Designing a minibinder for the methyltransferase RsmD

The target is 16S rRNA (guanine(966)-N(2))-methyltransferase RsmD from Eubacteriales.

Target sequence: MRIIAGDYRGQRLKAVPGMNTRPTADKIKGAIFNVLQEKTPGARVLDLFAGTGNLALEALSRGAKEAVLIEKSRTAQQIIRENIDHMGVEQARLIGMDAFAYLEQHREERFDLIFIDPPYHQGLVEKSLKLLADPCRLTYSGVIIAETAKDENLESYDPFEIKKTGEYGDTKIWYLQRME

Starting binder sequence: SEFAEYEAIARDPRSDEEVRALARYLRQLRREGRDQEMYYLLMQFEEHNSPEATDRLLYLVFNQ

All structures and effects on binding described here are computed predictions, not laboratory measurements.

1. Problem: In the starting binder, the first incumbent, Asp35 (helix 3) forms a salt bridge with target Lys14, Met43 (helix 3) touches target Val16 and Thr75, and Leu58 (helix 4) touches target Arg74 and Gln78. What follows from Asp35Arg, Met43Tyr and Leu58Met? Solution: The variant ranks lower and is dropped. Arg35 leaves the like-charged Lys14 for target Glu82, which loses its salt bridge to binder Arg30. Tyr43 trades Thr75 for target Asn20, while Met58 keeps leucine's partners. Losing the Lys14 pairing may contribute.

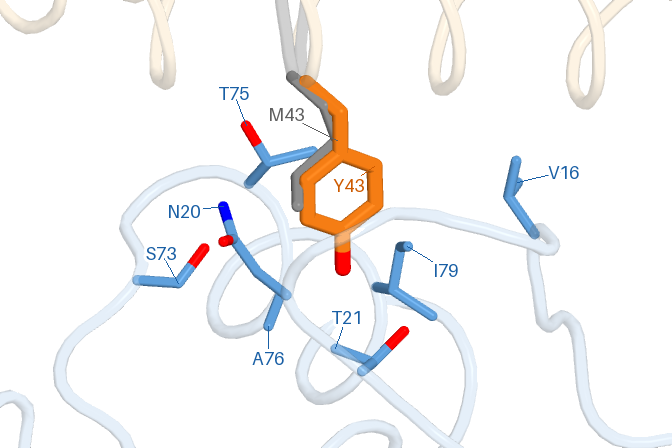
Met43Tyr near target Val16, Asn20 and Thr75, with the old side chain gray, the new one orange and target residues blue. Dashes in these pictures mark polar contacts in a single prediction; the text goes by what most predictions agree on, which may be fewer bonds.

2. Problem: Binder Glu46, in helix 3, hydrogen-bonds to target Ser73 and Thr75 and to the backbone of Arg74 and Thr75. How does Glu46Leu fare alongside Met43Tyr? Solution: It underperforms badly in silico, and the model cannot place it reliably. Tyr43 still allowed docking in round 1, so suspicion falls on Leu46, whose side chain cannot accept hydrogen bonds.

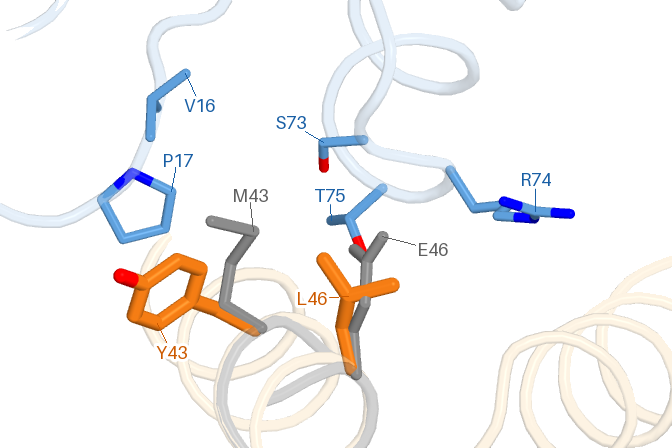
Glu46Leu and Met43Tyr overlaid on the incumbent's pose, near target Val16, Ser73, Arg74 and Thr75.

3. Problem: Binder Asp35 pairs with target Lys14. In helix 4, Leu58 touches target Arg74 and Gln78, and Phe62 touches Gln78 and Glu82. What do Asp35Trp, Leu58Phe and Phe62Trp do? Solution: By the model, this design is more likely to bind, and it becomes the incumbent. Trp35 rests against Lys14, Phe58 adds target Thr75, and Trp62 retains only Gln78. Binder Tyr39 gains packing on Gln78 and Glu82, while Arg30 loses its salt bridge. Broad rings plausibly suit these long polar side chains, though no edit can be credited alone.

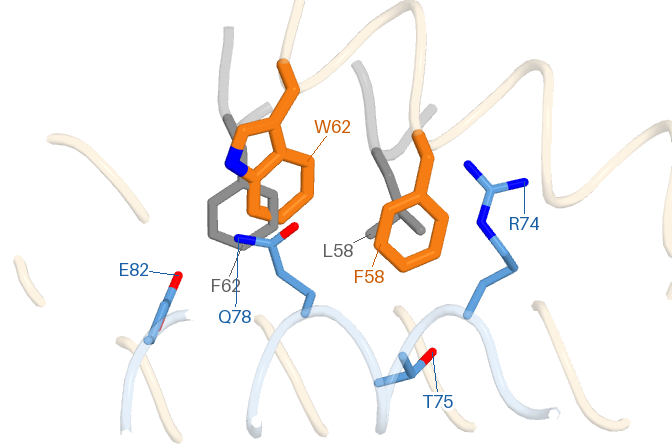
Leu58Phe and Phe62Trp beside target Arg74, Thr75, Gln78 and Glu82.

4. Problem: Binder Trp35 touches target Lys14, and Glu46 bonds to target Ser73 through Thr75. Tyr39, in helix 3, contacts target Pro17, Gln78, Ile79 and Glu82, hydrogen-bonding to the last. What comes of Trp35Tyr, Tyr39Pro and Glu46Asp? Solution: The variant ranks far lower, with no dependable docking. Proline removes a central ring and may distort the helix, while aspartate may be too short to reach glutamate's partners.

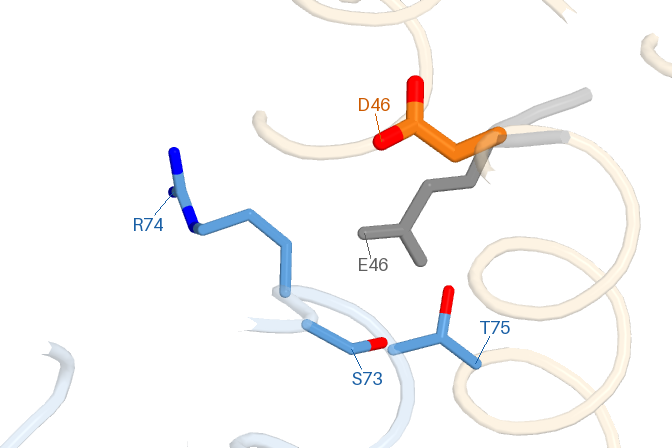
Glu46Asp overlaid on the incumbent's pose at target Ser73, Arg74 and Thr75.

5. Problem: Binder Tyr39 lies against target Pro17, Gln78, Ile79 and Glu82, and Phe58 against Arg74, Thr75 and Gln78. How do Tyr39Lys and Phe58Leu compare? Solution: A much weaker binder is expected, and its position on the target is uncertain. Lysine could in principle pair with Glu82, but is probably a poor cover for nonpolar Ile79. The starting design docked with Leu58, which makes Lys39 the stronger suspect.

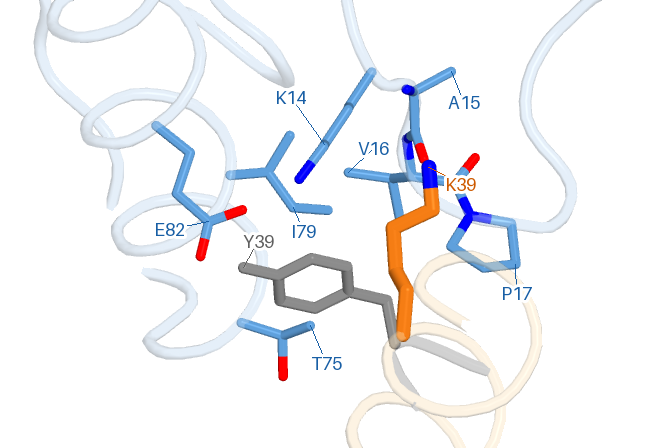
Tyr39Lys overlaid on the incumbent's pose, near target Pro17, Thr75, Ile79 and Glu82.

6. Problem: The hydroxyl of binder Tyr39 bonds to target Glu82, and Asp55, in helix 4, forms a salt bridge with target Arg74. What is the effect of Tyr39Phe and Asp55Glu? Solution: The pair outperforms the incumbent in silico and replaces it. Phe39 gives up the hydrogen bond and target Pro17 but adds Val16 and Thr75, and binder Tyr40 also slips from Pro17. Glu55 keeps the salt bridge. A nonpolar ring may settle better here, or the longer acid may meet Arg74 more comfortably.

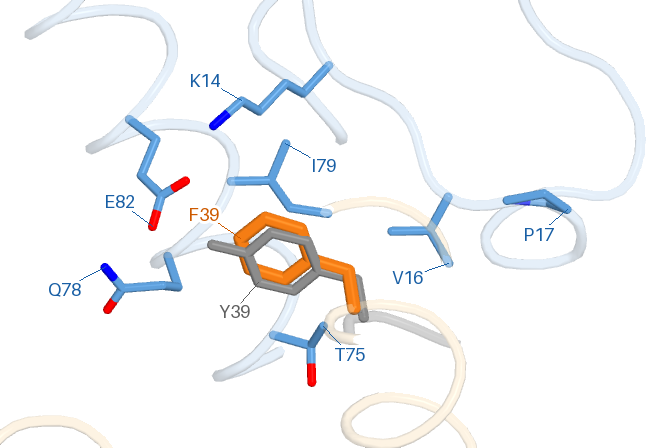
Tyr39Phe among target Val16, Pro17, Thr75, Gln78, Ile79 and Glu82.

7. Problem: Binder Phe39 contacts target Val16, Thr75, Gln78, Ile79 and Glu82. Met43 now touches target Gly18 and Met19, and Glu55 pairs with Arg74. What happens with Phe39Trp, Met43Phe and Glu55Leu? Solution: The model finds this variant far less likely to bind and gives no trustworthy placement. Larger rings may crowd the interface, and leucine cannot form the salt bridge. These possible costs cannot be separated.

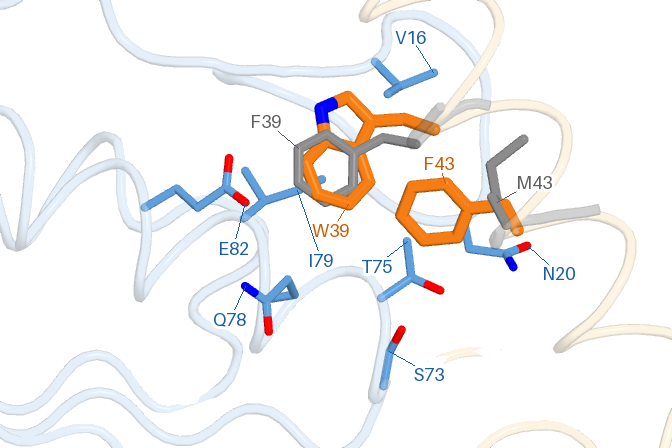
Phe39Trp and Met43Phe near target Val16, Thr75, Gln78 and Ile79.

8. Problem: Binder Gln36, in helix 3, has no lasting target contact, whereas Phe58 spans target Arg74, Thr75 and Gln78. Where do Gln36Glu and Phe58Leu rank? Solution: They rank far lower. Glu36 reaches target Pro17 and binder Trp62 gains a hydrogen bond to target Glu82, but Leu58 holds only Arg74. Binder Phe39, Met43 and Thr54 lose target Glu82, Met19 and Arg74, respectively. The smaller side chain at 58 may loosen the surrounding packing, although the new charge could also matter.

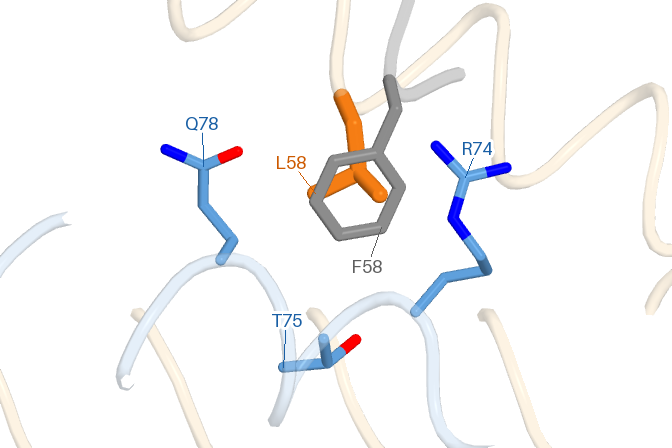
Phe58Leu beside target Arg74, Thr75 and Gln78.

9. Problem: Along binder helix 3, Trp35 touches target Lys14, Tyr40 grazes Val16 and Pro17, and Met43 meets Gly18 and Met19. What results from Trp35Phe, Tyr40Asn and Met43Lys? Solution: Predicted binding is much weaker. Phe35 keeps Lys14, Asn40 only brushes Pro17, and Lys43 moves to Val16. These modest shifts hardly explain the drop, but polar side chains may suit this largely nonpolar target loop poorly.

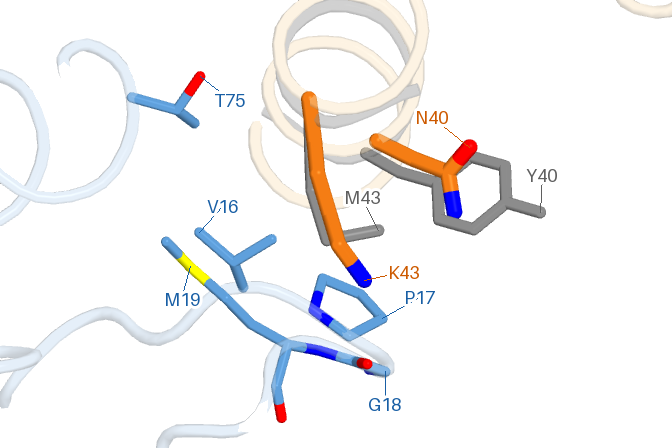
Met43Lys and Tyr40Asn near target Val16, Pro17, Gly18 and Met19.

10. Problem: Binder Glu55 pairs with target Arg74, while Phe58 covers Arg74, Thr75 and Gln78. How does the design respond to Glu55Asp and Phe58Met? Solution: It underperforms in silico. Asp55 preserves the salt bridge, but Met58 misses Thr75, and binder Phe39 and Met43 lose target Val16 and Met19, respectively. As in round 8, a flat ring seems to fill position 58 better, though the shorter acid may share the cost.

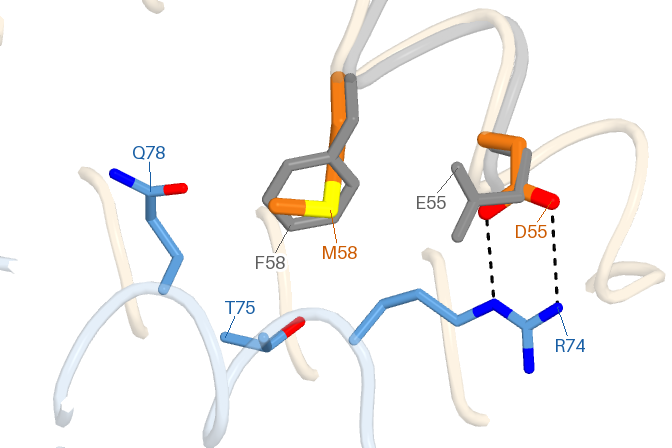
Phe58Met and Glu55Asp beside target Arg74, Thr75 and Gln78.

11. Problem: Binder Arg20, in helix 2, makes no persistent target contact, and Tyr40 skims target Val16 and Pro17. What do Arg20Gln and Tyr40Phe bring? Solution: This variant ranks higher and takes over as incumbent. Phe40 packs against Pro17, Gln20 stays clear of the target, and binder Phe39 loses target Val16. Removing the hydroxyl may help the ring sit against proline, but an indirect effect of Gln20 remains possible.

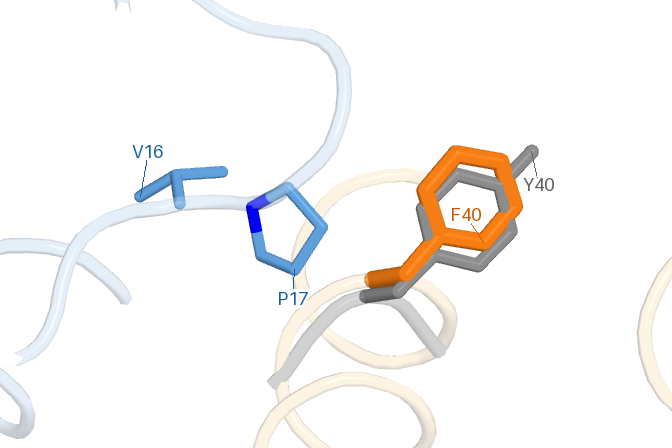
Tyr40Phe next to target Val16 and Pro17.

12. Problem: Binder Glu55 leans on target Arg74 and forms a salt bridge with it, and Trp62 lies on target Gln78. What follows from Glu55Asp and Trp62Asp? Solution: The design is far less likely to bind, by the model, and its docking is unresolved. Earlier designs docked with Asp55, so Asp62 is the likelier cause. It removes a broad ring and brings a negative charge near target Glu82.

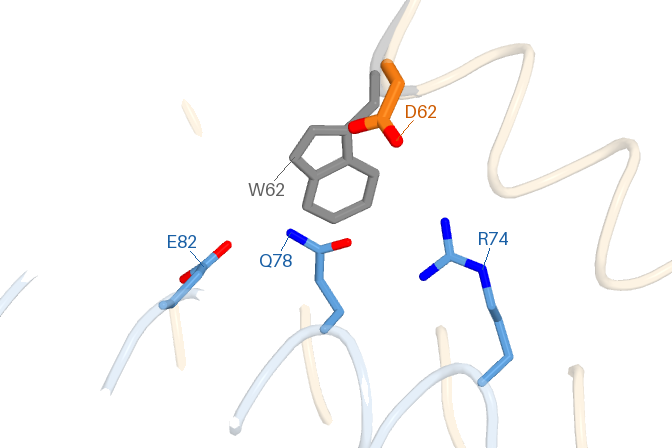
Trp62Asp overlaid on the incumbent's pose, near target Arg74, Gln78 and Glu82.

13. Problem: Binder Leu42, in helix 3, just grazes target Thr75. Glu55 pairs with target Arg74, and Phe58 covers Arg74, Thr75 and Gln78. How do Leu42Lys, Glu55Tyr and Phe58Tyr perform? Solution: They underperform severely in silico, leaving no reliable complex. Tyr55 cannot supply the negative charge, and Lys42 and Tyr58 may push polar groups into tight packing. Any of the three could be responsible.

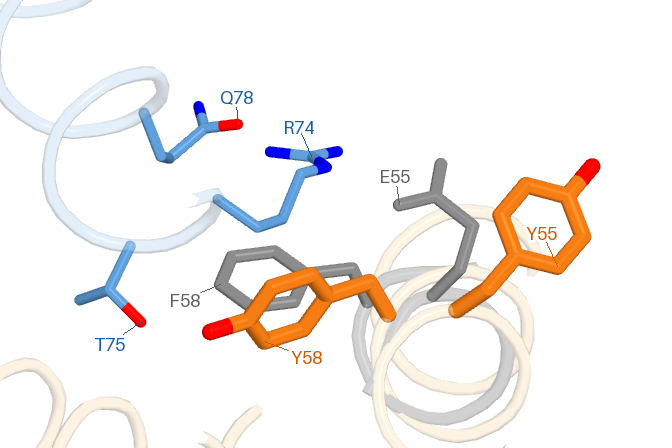
Phe58Tyr and Glu55Tyr overlaid on the incumbent's pose, beside target Arg74, Thr75 and Gln78.

14. Problem: Binder Leu42 lightly touches target Thr75, and Glu46 hydrogen-bonds to target Ser73, Arg74 and Thr75. What comes of Leu42Val and Glu46Asp? Solution: The variant is expected to be a far weaker binder, and the model settles on no credible pose. Aspartate keeps the charge but is a carbon shorter, so this result and round 4 suggest that reach matters. Valine, which favors helices less than leucine, may add to the loss.

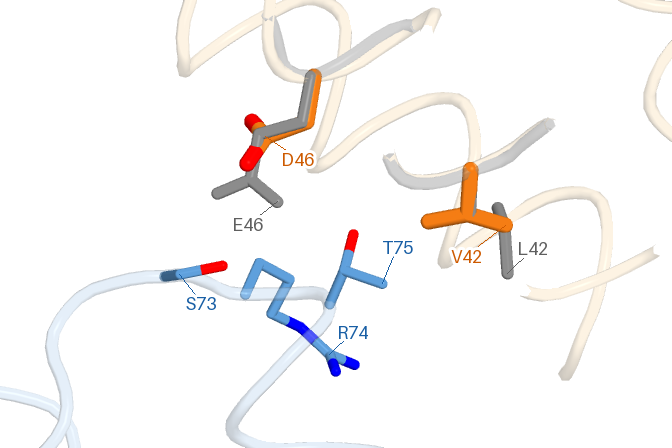
Glu46Asp and Leu42Val overlaid on the incumbent's pose, near target Ser73, Arg74 and Thr75.

15. Problem: Binder Met43 now touches target Thr75, while Asp12, in a loop, and Leu60, in helix 4, have no regular target contact. What is the effect of Asp12His, Met43Leu and Leu60Arg? Solution: The variant ranks higher and becomes the incumbent. Leu43 keeps Thr75, and His12 and Arg60 remain off the interface, so the contacts do not explain the gain. Leucine may offer a less flexible fit, or the other edits may act through the binder's fold or charge.

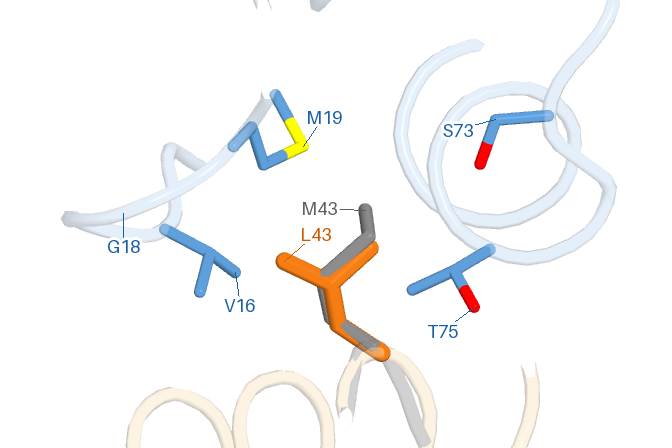
Met43Leu near target Val16, Gly18, Met19, Ser73 and Thr75.

The round 15 design is the best overall, ranking far higher than the start with a confidently predicted interface. It carries Asp12His, Arg20Gln, Asp35Trp, Tyr39Phe, Tyr40Phe, Met43Leu, Asp55Glu, Leu58Phe, Leu60Arg and Phe62Trp.

Final binder sequence: SEFAEYEAIARHPRSDEEVQALARYLRQLRREGRWQEMFFLLLQFEEHNSPEATERLFYRVWNQ

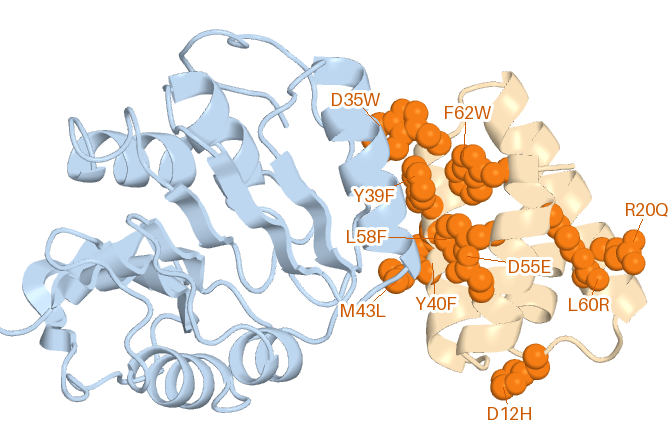
The final complex, with the target pale blue, the binder pale orange and side chains that differ from the start as orange spheres.

The predictions favor a binder whose helices 3 and 4 cover the target helix from Arg74 to Glu82, held by acidic side chains at one end. Binder Glu46 hydrogen-bonds to target Ser73, Thr75 and the nearby backbone, while Glu55 pairs with target Arg74 and Thr54 packs against it. The rest is mostly aromatic or nonpolar: binder Phe39 on target Thr75, Gln78, Ile79 and Glu82, Phe58 on Arg74, Thr75 and Gln78, Trp62 on Gln78, Trp35 on Lys14, and Leu43 on Thr75. Phenylalanine also appears to suit binder position 40, although its Pro17 contact is not a steady part of the final interface.

Because edits always came in groups, the warnings are inferences. In the binder, the predictions argue against shortening or neutralizing Glu46, removing the charge at 55, replacing Phe58 with leucine or methionine, placing proline or lysine at 39, or putting aspartate at 62. Charged or bulky aromatic side chains at 43 and replacements for Leu42 also appear only in lower-ranked designs.